Mutational analysis of a nanobody against an ASPP2-like RA domain

The target is an apoptosis-stimulating of p53 protein 2-like (ASPP2-like) RA domain-containing protein from Euteleostomi, and the sequence used may be a single domain of it. Its site combines β-strands, a neighbouring helix and the adjoining loops, with acidic residues bordering a hydrophobic patch.

Target sequence: MLNFDCRSMILTVYLSDGEQALTEVPITPETSCRDVVEFCKEPGESGCHLAEVWRGNERAIPFEHMMYEHLQKWGPRKQEVKFFLRHEDSPTESSDQGGCNSNPFAVCN

Starting nanobody (VHH): QGQLVESGGGLVQPGGSLRLSCADAGDNFSRNVMAWYRQAPGKERELVARIGSEKFIDYADFVKGRFTISRDNAKSTLYLQMNSLKPEDTAMYYCARAARKSWLEEAFDYWGQGTRVTVSA

Computed backbone of the complex, before any changes:
């Protein structure tokens, strides 16, 4: 029985670059990235996605990712990562598709 | 000045049902986590249920499937459907709204005056 270990955490998501507006989102093993985006966005907003920024490198998190597992893959480095709600913009991500070579600081084994 | 106004409380027999409503005059009702709390005489106020969006709902263990929280953003109204009521559910029920988009209980800064629920034969 795992009821002694609450399998949830709180994720801080910044709603703007100014970091004045933020939200605190519950993350369980069943929480998808899409769920986080829906929690953070305003009613009627479209074209939102969740981004993670680590040491100046920004990446969009795929909507279908399960966020609990995703955060565990960051491990201790998740404290260095900031998460942002981003709005639709031009496709500007010209980096490769996110293999280990394209993110030298990610734990991607 | 966003005010929370609860209604729907009353006297009901064990096994009965009540539907509580909480009207919120604020223009940003749908953006923030809302909750129902209750306080029985001589007890501390306790969380009954909270809702952020339809996929973000949490119930206290004592609810055990008997209550359903919901919100209607078009009407700026929070609901608590209470079924299979027990005498232990007798309490003042309060509506609360977080001041910001936060799941944390400490973020609940806006409270209604409460509606009384009495469950007795």

All structures and binding outcomes reported here are computed predictions, not measurements. Residues are numbered sequentially along each chain, not by an antibody scheme.

At the start, binder V33 in CDR1, F56 in CDR2 and W103 in CDR3 surround F39 of the target helix, while binder residues 100 to 104 run along the target strand that carries E24. Each round mutates the parent, the best design so far, and is compared with it.

Round 1, F56H+R100K, ranks far lower than the parent and yields no reliable pose. Binder F56 normally rests against target V25, P26, T31, D35 and F39, and R100 forms a salt bridge with target E24. Lysine keeps the charge, so the more polar histidine is the likelier problem, but the two effects are not separated.

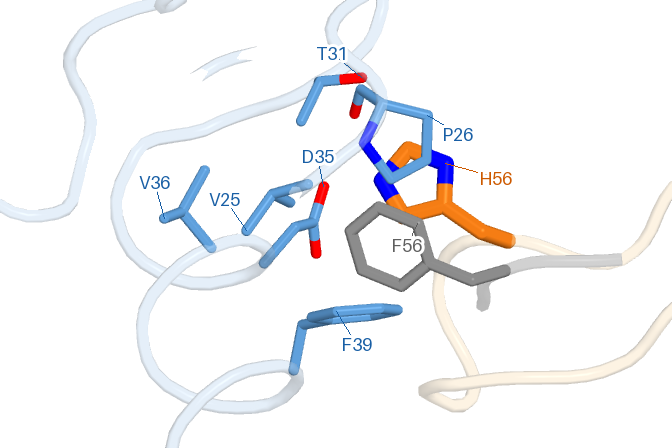
F56H laid onto the parent's pose, with the old side chain in gray, the new one in orange and target V25, P26, T31, D35, V36 and F39 in blue. In every panel, a dashed line is a polar contact in that particular model; a bond that most other predictions lack is treated as absent in the text.

In round 2, L104S makes predicted binding much weaker. The leucine lies against target I10 and E24, whereas the serine variant cannot be placed with confidence. This single change suggests that the strand surface needs a nonpolar cover that a small hydroxyl side chain cannot supply.

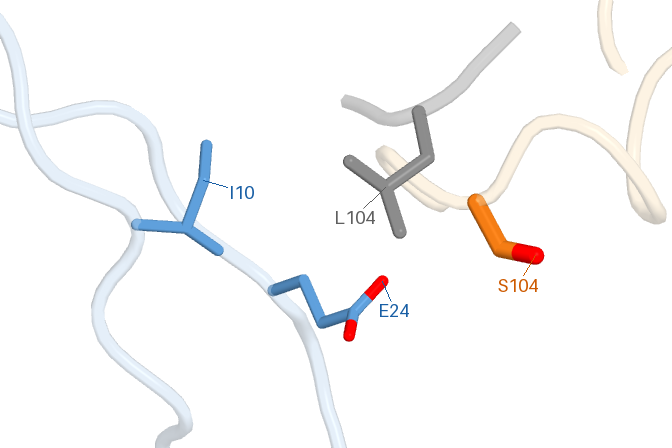
L104S beside target I10 and E24.

Round 3 tests W103F, which is expected to be a weaker binder. The smaller ring still meets target P26 and F39, but loses I10 and the main-chain hydrogen bond with E24. Binder V33 also leaves target F39, and new contacts of K55 with target D35 and F56 with target V36 do not compensate. The larger indole probably fills this space better.

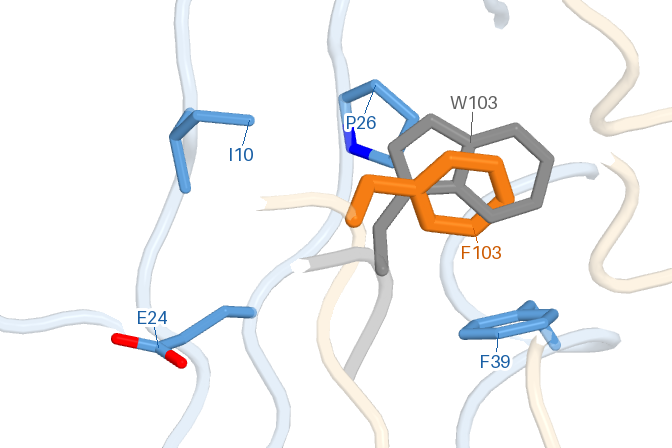
W103F with target I10, E24, P26 and F39.

With S30R+F56L+S102T, round 4 is far less likely to bind, by the model, and its pose is uncertain. In the parent, S30 has no steady partner, F56 covers the hydrophobic patch and S102 hydrogen-bonds to target E24. Leucine gives up the flat aromatic face and threonine adds a methyl group next to the strand, and either could disturb the fit.

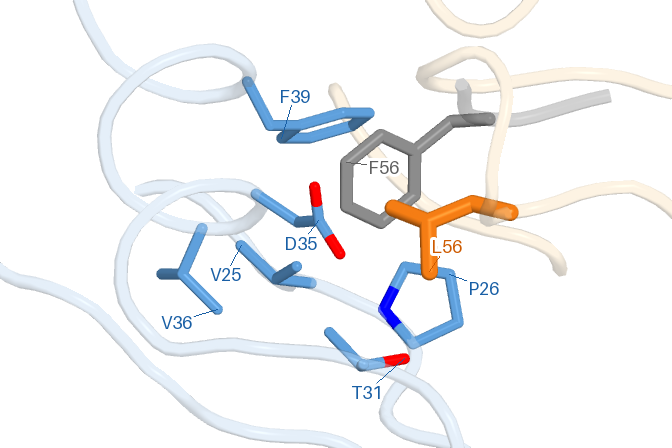
F56L among target V25, P26, T31, D35, V36 and F39.

Round 5 combines R100P+S102I+L104Y and is predicted to destabilize the complex greatly, leaving no well-defined arrangement. Proline and isoleucine cannot reproduce the parent's salt bridge and side-chain hydrogen bond with target E24. Proline also restricts the loop backbone, and tyrosine brings extra bulk to where leucine meets target I10.

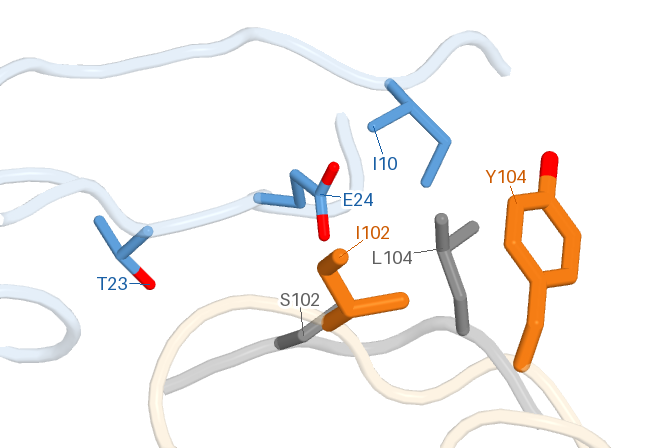
L104Y and S102I laid onto the parent's pose, near target I10, T23 and E24.

For R31E+S102H in round 6, predicted binding is much weaker, with no dependable pose. Binder R31 lies against target P43, so a glutamate there may be repelled by the adjacent E42. Histidine may also be too large for the space where serine bonds to target E24.

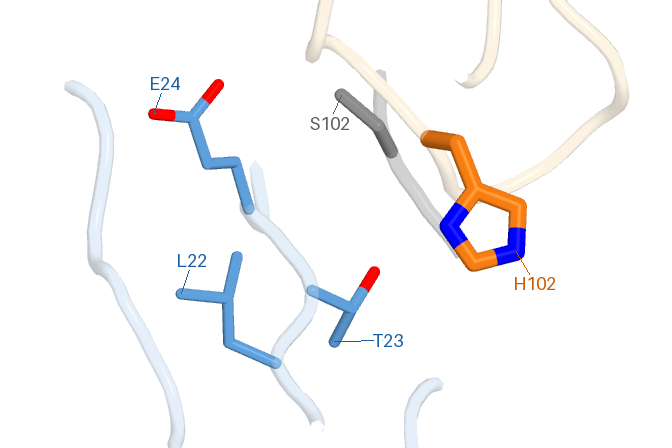
S102H beside target L22, T23 and E24.

Round 7, K55D+S102K+W103M, ranks far below the parent and cannot be positioned reliably. The salt bridge from binder K55 to target D35 would become a pair of like charges. The variant also loses the serine that bonds to target E24 and the ring that spans target I10, P26 and F39, so several causes are plausible.

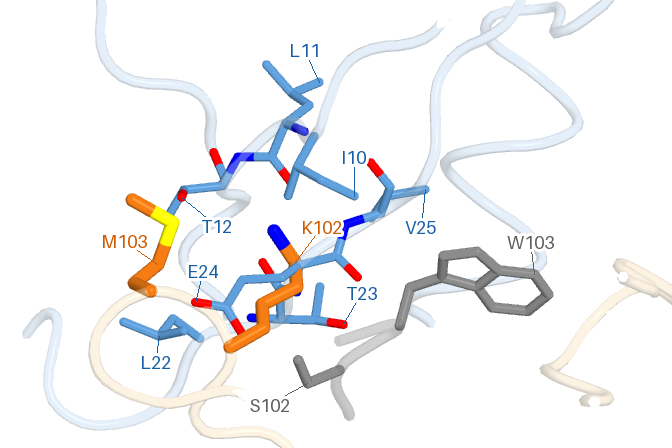
S102K and W103M laid onto the parent's pose, with target I10 to T12 and L22 to V25.

In round 8, K101S is expected to give a much weaker binder, and no clear pose emerges. The lysine touches target T23 and C40 while its backbone pairs with E24. Serine could in principle make the same backbone bond, which points to the loss of the long, charged side chain as the cause.

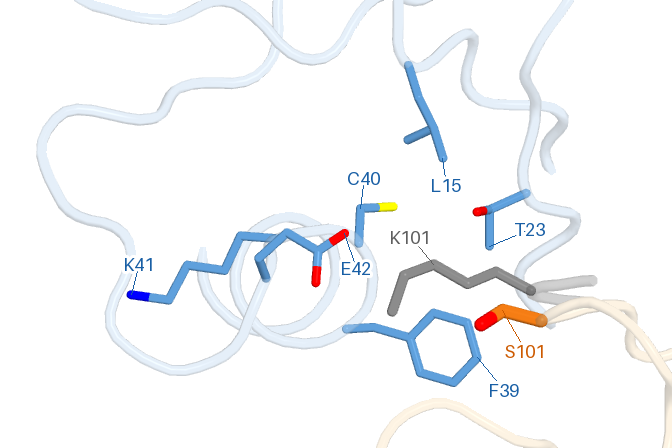
K101S with target L15, T23 and F39 to E42.

Round 9 pairs W103F+L104S and ranks far lower, without a credible pose. Both original residues touch target I10, and each mutation is unfavorable alone. Together they presumably strip away much of the hydrophobic contact made by CDR3.

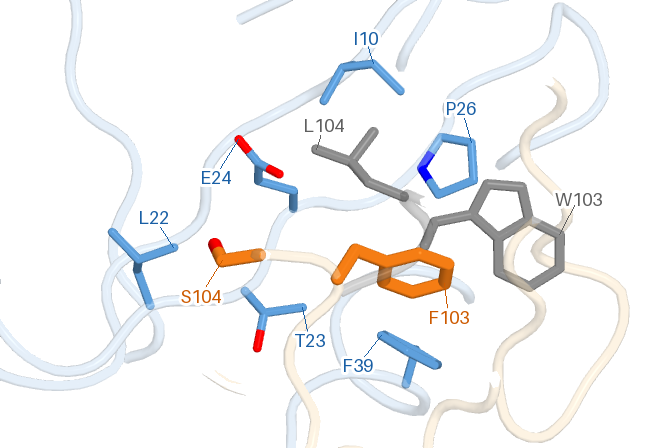
W103F and L104S near target I10, E24, P26 and F39.

K101M+W103K, in round 10, is predicted to destabilize the complex severely, and the binder's placement is unresolved. Methionine keeps a long chain for the contact with target T23 and C40 but has no charge. At position 103, lysine would put a charge against nonpolar target I10, P26 and F39, which is usually costly.

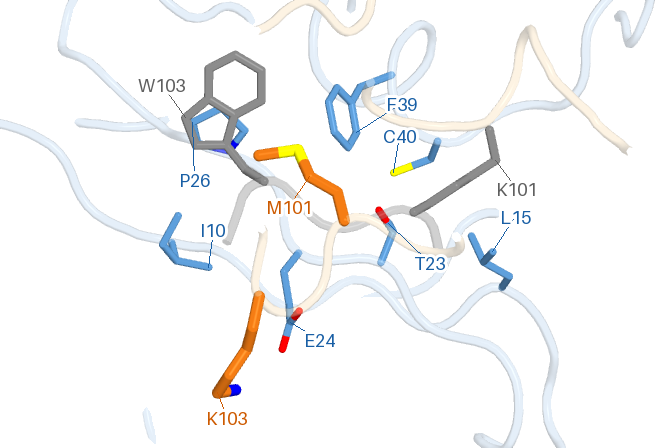
K101M and W103K laid onto the parent's pose, near target I10, T23, E24, P26, F39 and C40.

Round 11 introduces S30R+Y59F, and predicted binding is stronger. Neither original residue has a steady target contact. R30 now reaches target E42, while F59 stays uninvolved. A positive side chain beside this acidic loop residue is a plausible explanation, although the mutations are not tested alone. This variant becomes the parent.

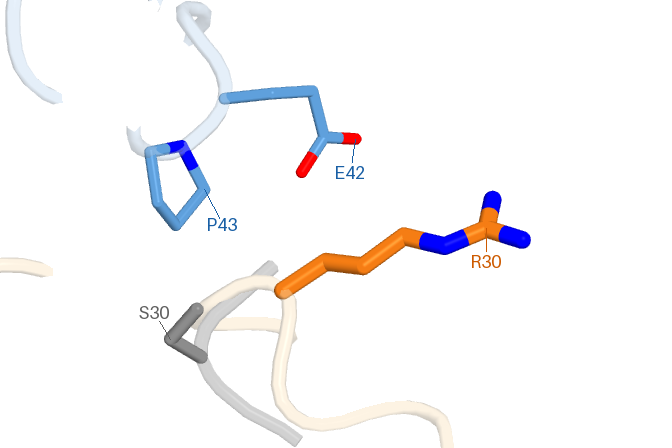
S30R beside target E42 and P43.

In round 12, G52N+F56M+R100Y is much less likely to bind, by the model, and has no reliable pose. Asparagine adds a side chain where glycine only grazes target F39. The other two mutations remove the aromatic ring from the hydrophobic patch and the salt bridge to target E24, and their shares of the loss are unknown.

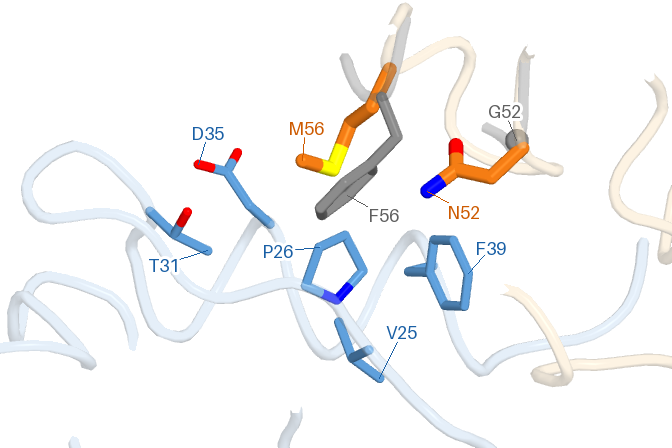
F56M and G52N laid onto the parent's pose, with target V25, P26, T31, D35 and F39.

Round 13, K101R, ranks lower than the parent. Arginine stays against target C40, adds hydrogen bonds with T23 and the C40 backbone, and forms a salt bridge with E42. However, the main-chain bond to target E24 disappears, and binder R30 moves from target E42 to P43. The bulkier side chain may gain its polar contacts at the expense of the surrounding fit.

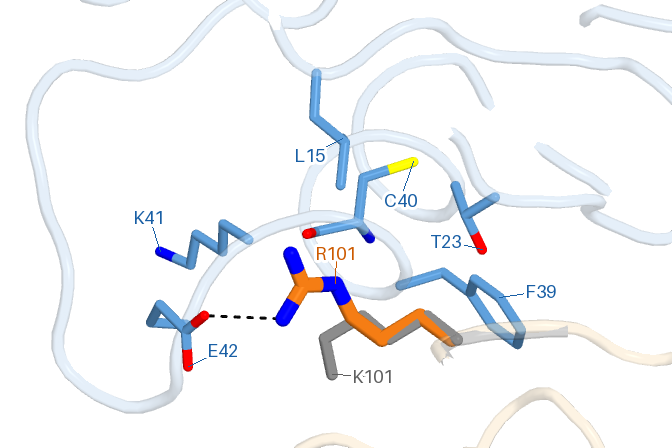
K101R with target L15, T23 and F39 to E42.

With R100N+W103M in round 14, predicted binding is far weaker and the pose is ill defined. Neutral asparagine cannot form the salt bridge with target E24, and flexible methionine is probably a poor substitute for the broad ring over target I10, P26 and F39.

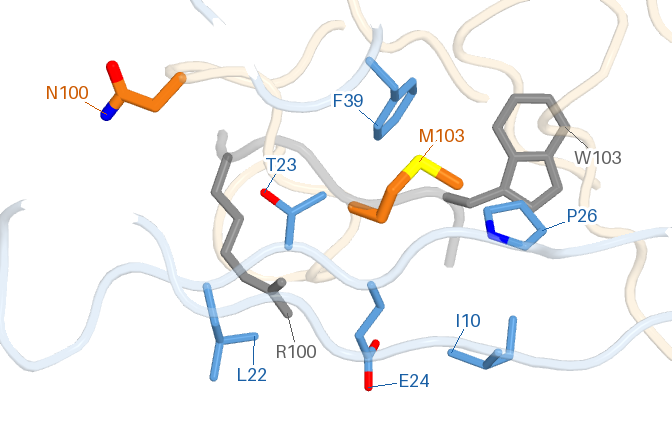
W103M and R100N near target I10, L22, T23, E24, P26 and F39.

Round 15, G52K+S53N+D109G, is predicted to stabilize the complex. K52 lies against target F39, which glycine only brushed. N53 gives up the serine's marginal contacts with target E38 and F39, and position 109 has no steady partner before or after. Elsewhere, binder R31 gains a salt bridge with target E42, R30 shifts from E42 to P43, and K55 loses its salt bridge with target D35. Binder K101 trades its main-chain bond with target E24 for a hydrogen bond to the C40 backbone. Better coverage of F39 by the lysine's hydrocarbon stem may help, but no single mutation can be credited. All three are carried forward.

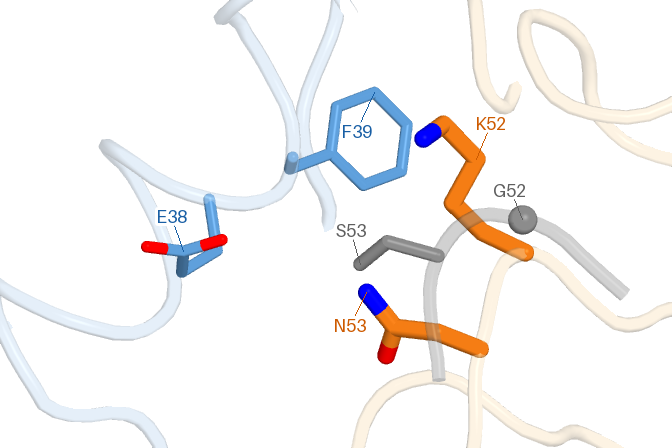
G52K and S53N beside target E38 and F39.

In round 16, L104N is expected to be a much weaker binder. Asparagine forms a hydrogen bond with target E24 but loses the leucine's packing against I10 and E24. Since asparagine is close to leucine in size, this result and L104S together suggest that nonpolar character matters here.

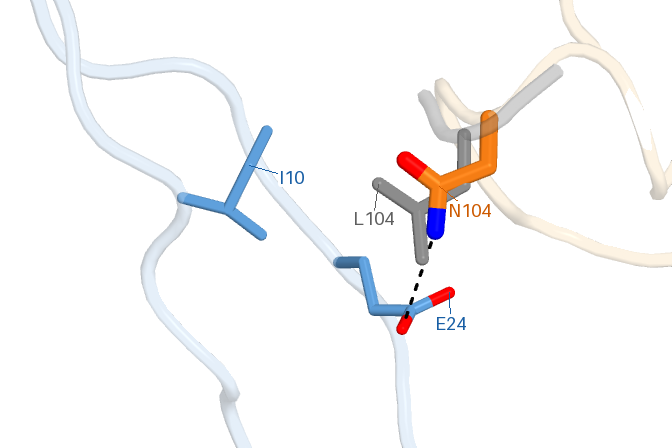
L104N with target I10 and E24.

Round 17 tests N32Y, which ranks higher and becomes the parent. Neither residue contacts the target steadily, and the only accompanying change is that binder K101 no longer packs against target C40. The contacts do not explain the gain, though an effect on the shape of CDR1 is possible.

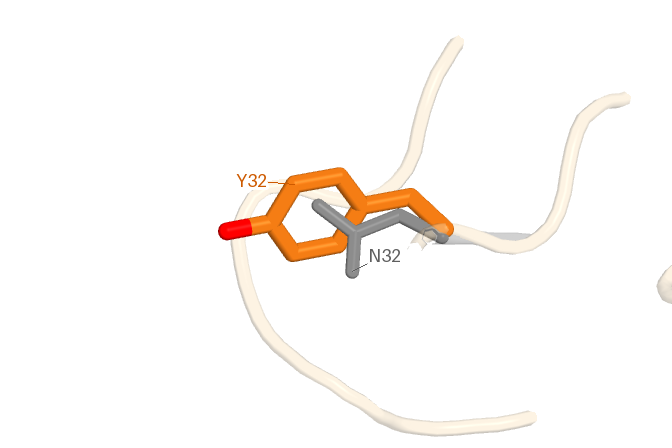
N32Y, with no target residue close enough to be drawn.

I57T+R100Y+W103Y makes predicted binding much weaker in round 18. Position 57 has no steady contact in either form, and Y103 keeps this parent's main-chain bond with target E24 and its contacts with P26 and F39. Y100, however, only skims target E24. The lost salt bridge is the most visible explanation, although the smaller ring at 103 may contribute.

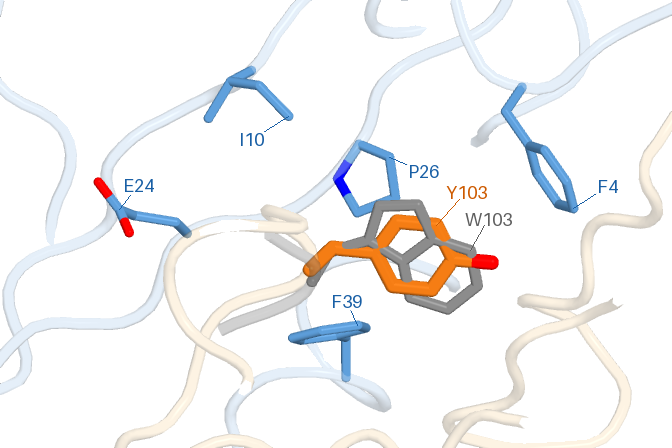
W103Y among target F4, I10, E24, P26 and F39.

Round 19, R30F+F56N+S102M, is far less likely to bind, by the model, and gives no trustworthy pose. It removes a positive charge beside target P43, puts a small polar group on the patch around target V25, P26 and F39, and eliminates the hydroxyl that bonds to target E24. Any of these could contribute.

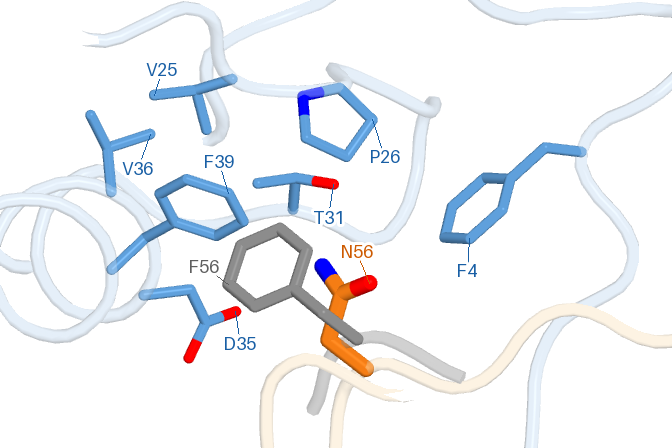
F56N laid onto the parent's pose, near target F4, V25, P26, T31, D35, V36 and F39.

The best design overall comes from round 17 and carries S30R+N32Y+G52K+S53N+Y59F+D109G. It ranks far higher than the starting nanobody, and its interface is predicted with confidence.

Final sequence: QGQLVESGGGLVQPGGSLRLSCADAGDNFRRYVMAWYRQAPGKERELVARIKNEKFIDFADFVKGRFTISRDNAKSTLYLQMNSLKPEDTAMYYCARAARKSWLEEAFGYWGQGTRVTVSA

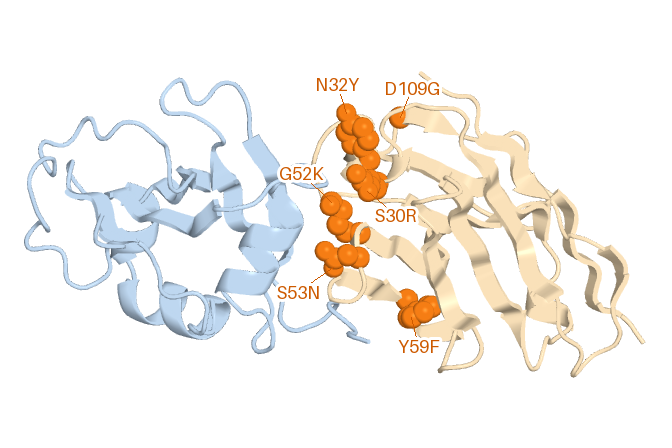
The whole final complex, with the target in pale blue, the binder in pale orange and the side chains that differ from the start as orange spheres.

The predictions favor a binder that covers the target's hydrophobic surface with large nonpolar side chains: F56 over target V25, P26 and F39, W103 against P26 and F39, and L104 against I10. Binder V33 and K52 add further cover on F39. Along the strand, they favor R100 for a salt bridge and a small S102 for a hydrogen bond, both to target E24, which in the final model also pairs with the backbones of K101 and W103. Lysine is preferred to serine or arginine at 101. Basic residues appear to suit the loop after the target helix, where binder R31 and K101 form salt bridges with E42 and R30 rests on P43. Tyrosine at 32 is also favored, despite having no steady contact.

The predictions most clearly disfavor polar residues at binder position 104, shrinking W103 to phenylalanine and shortening K101, since single mutations isolate those effects. Every variant that replaces F56, R100 or S102 also ranks far lower, although always with other mutations present. For this target, the computed results favor keeping F56 and residues 100 to 104 intact and seeking gains at the edges of the interface.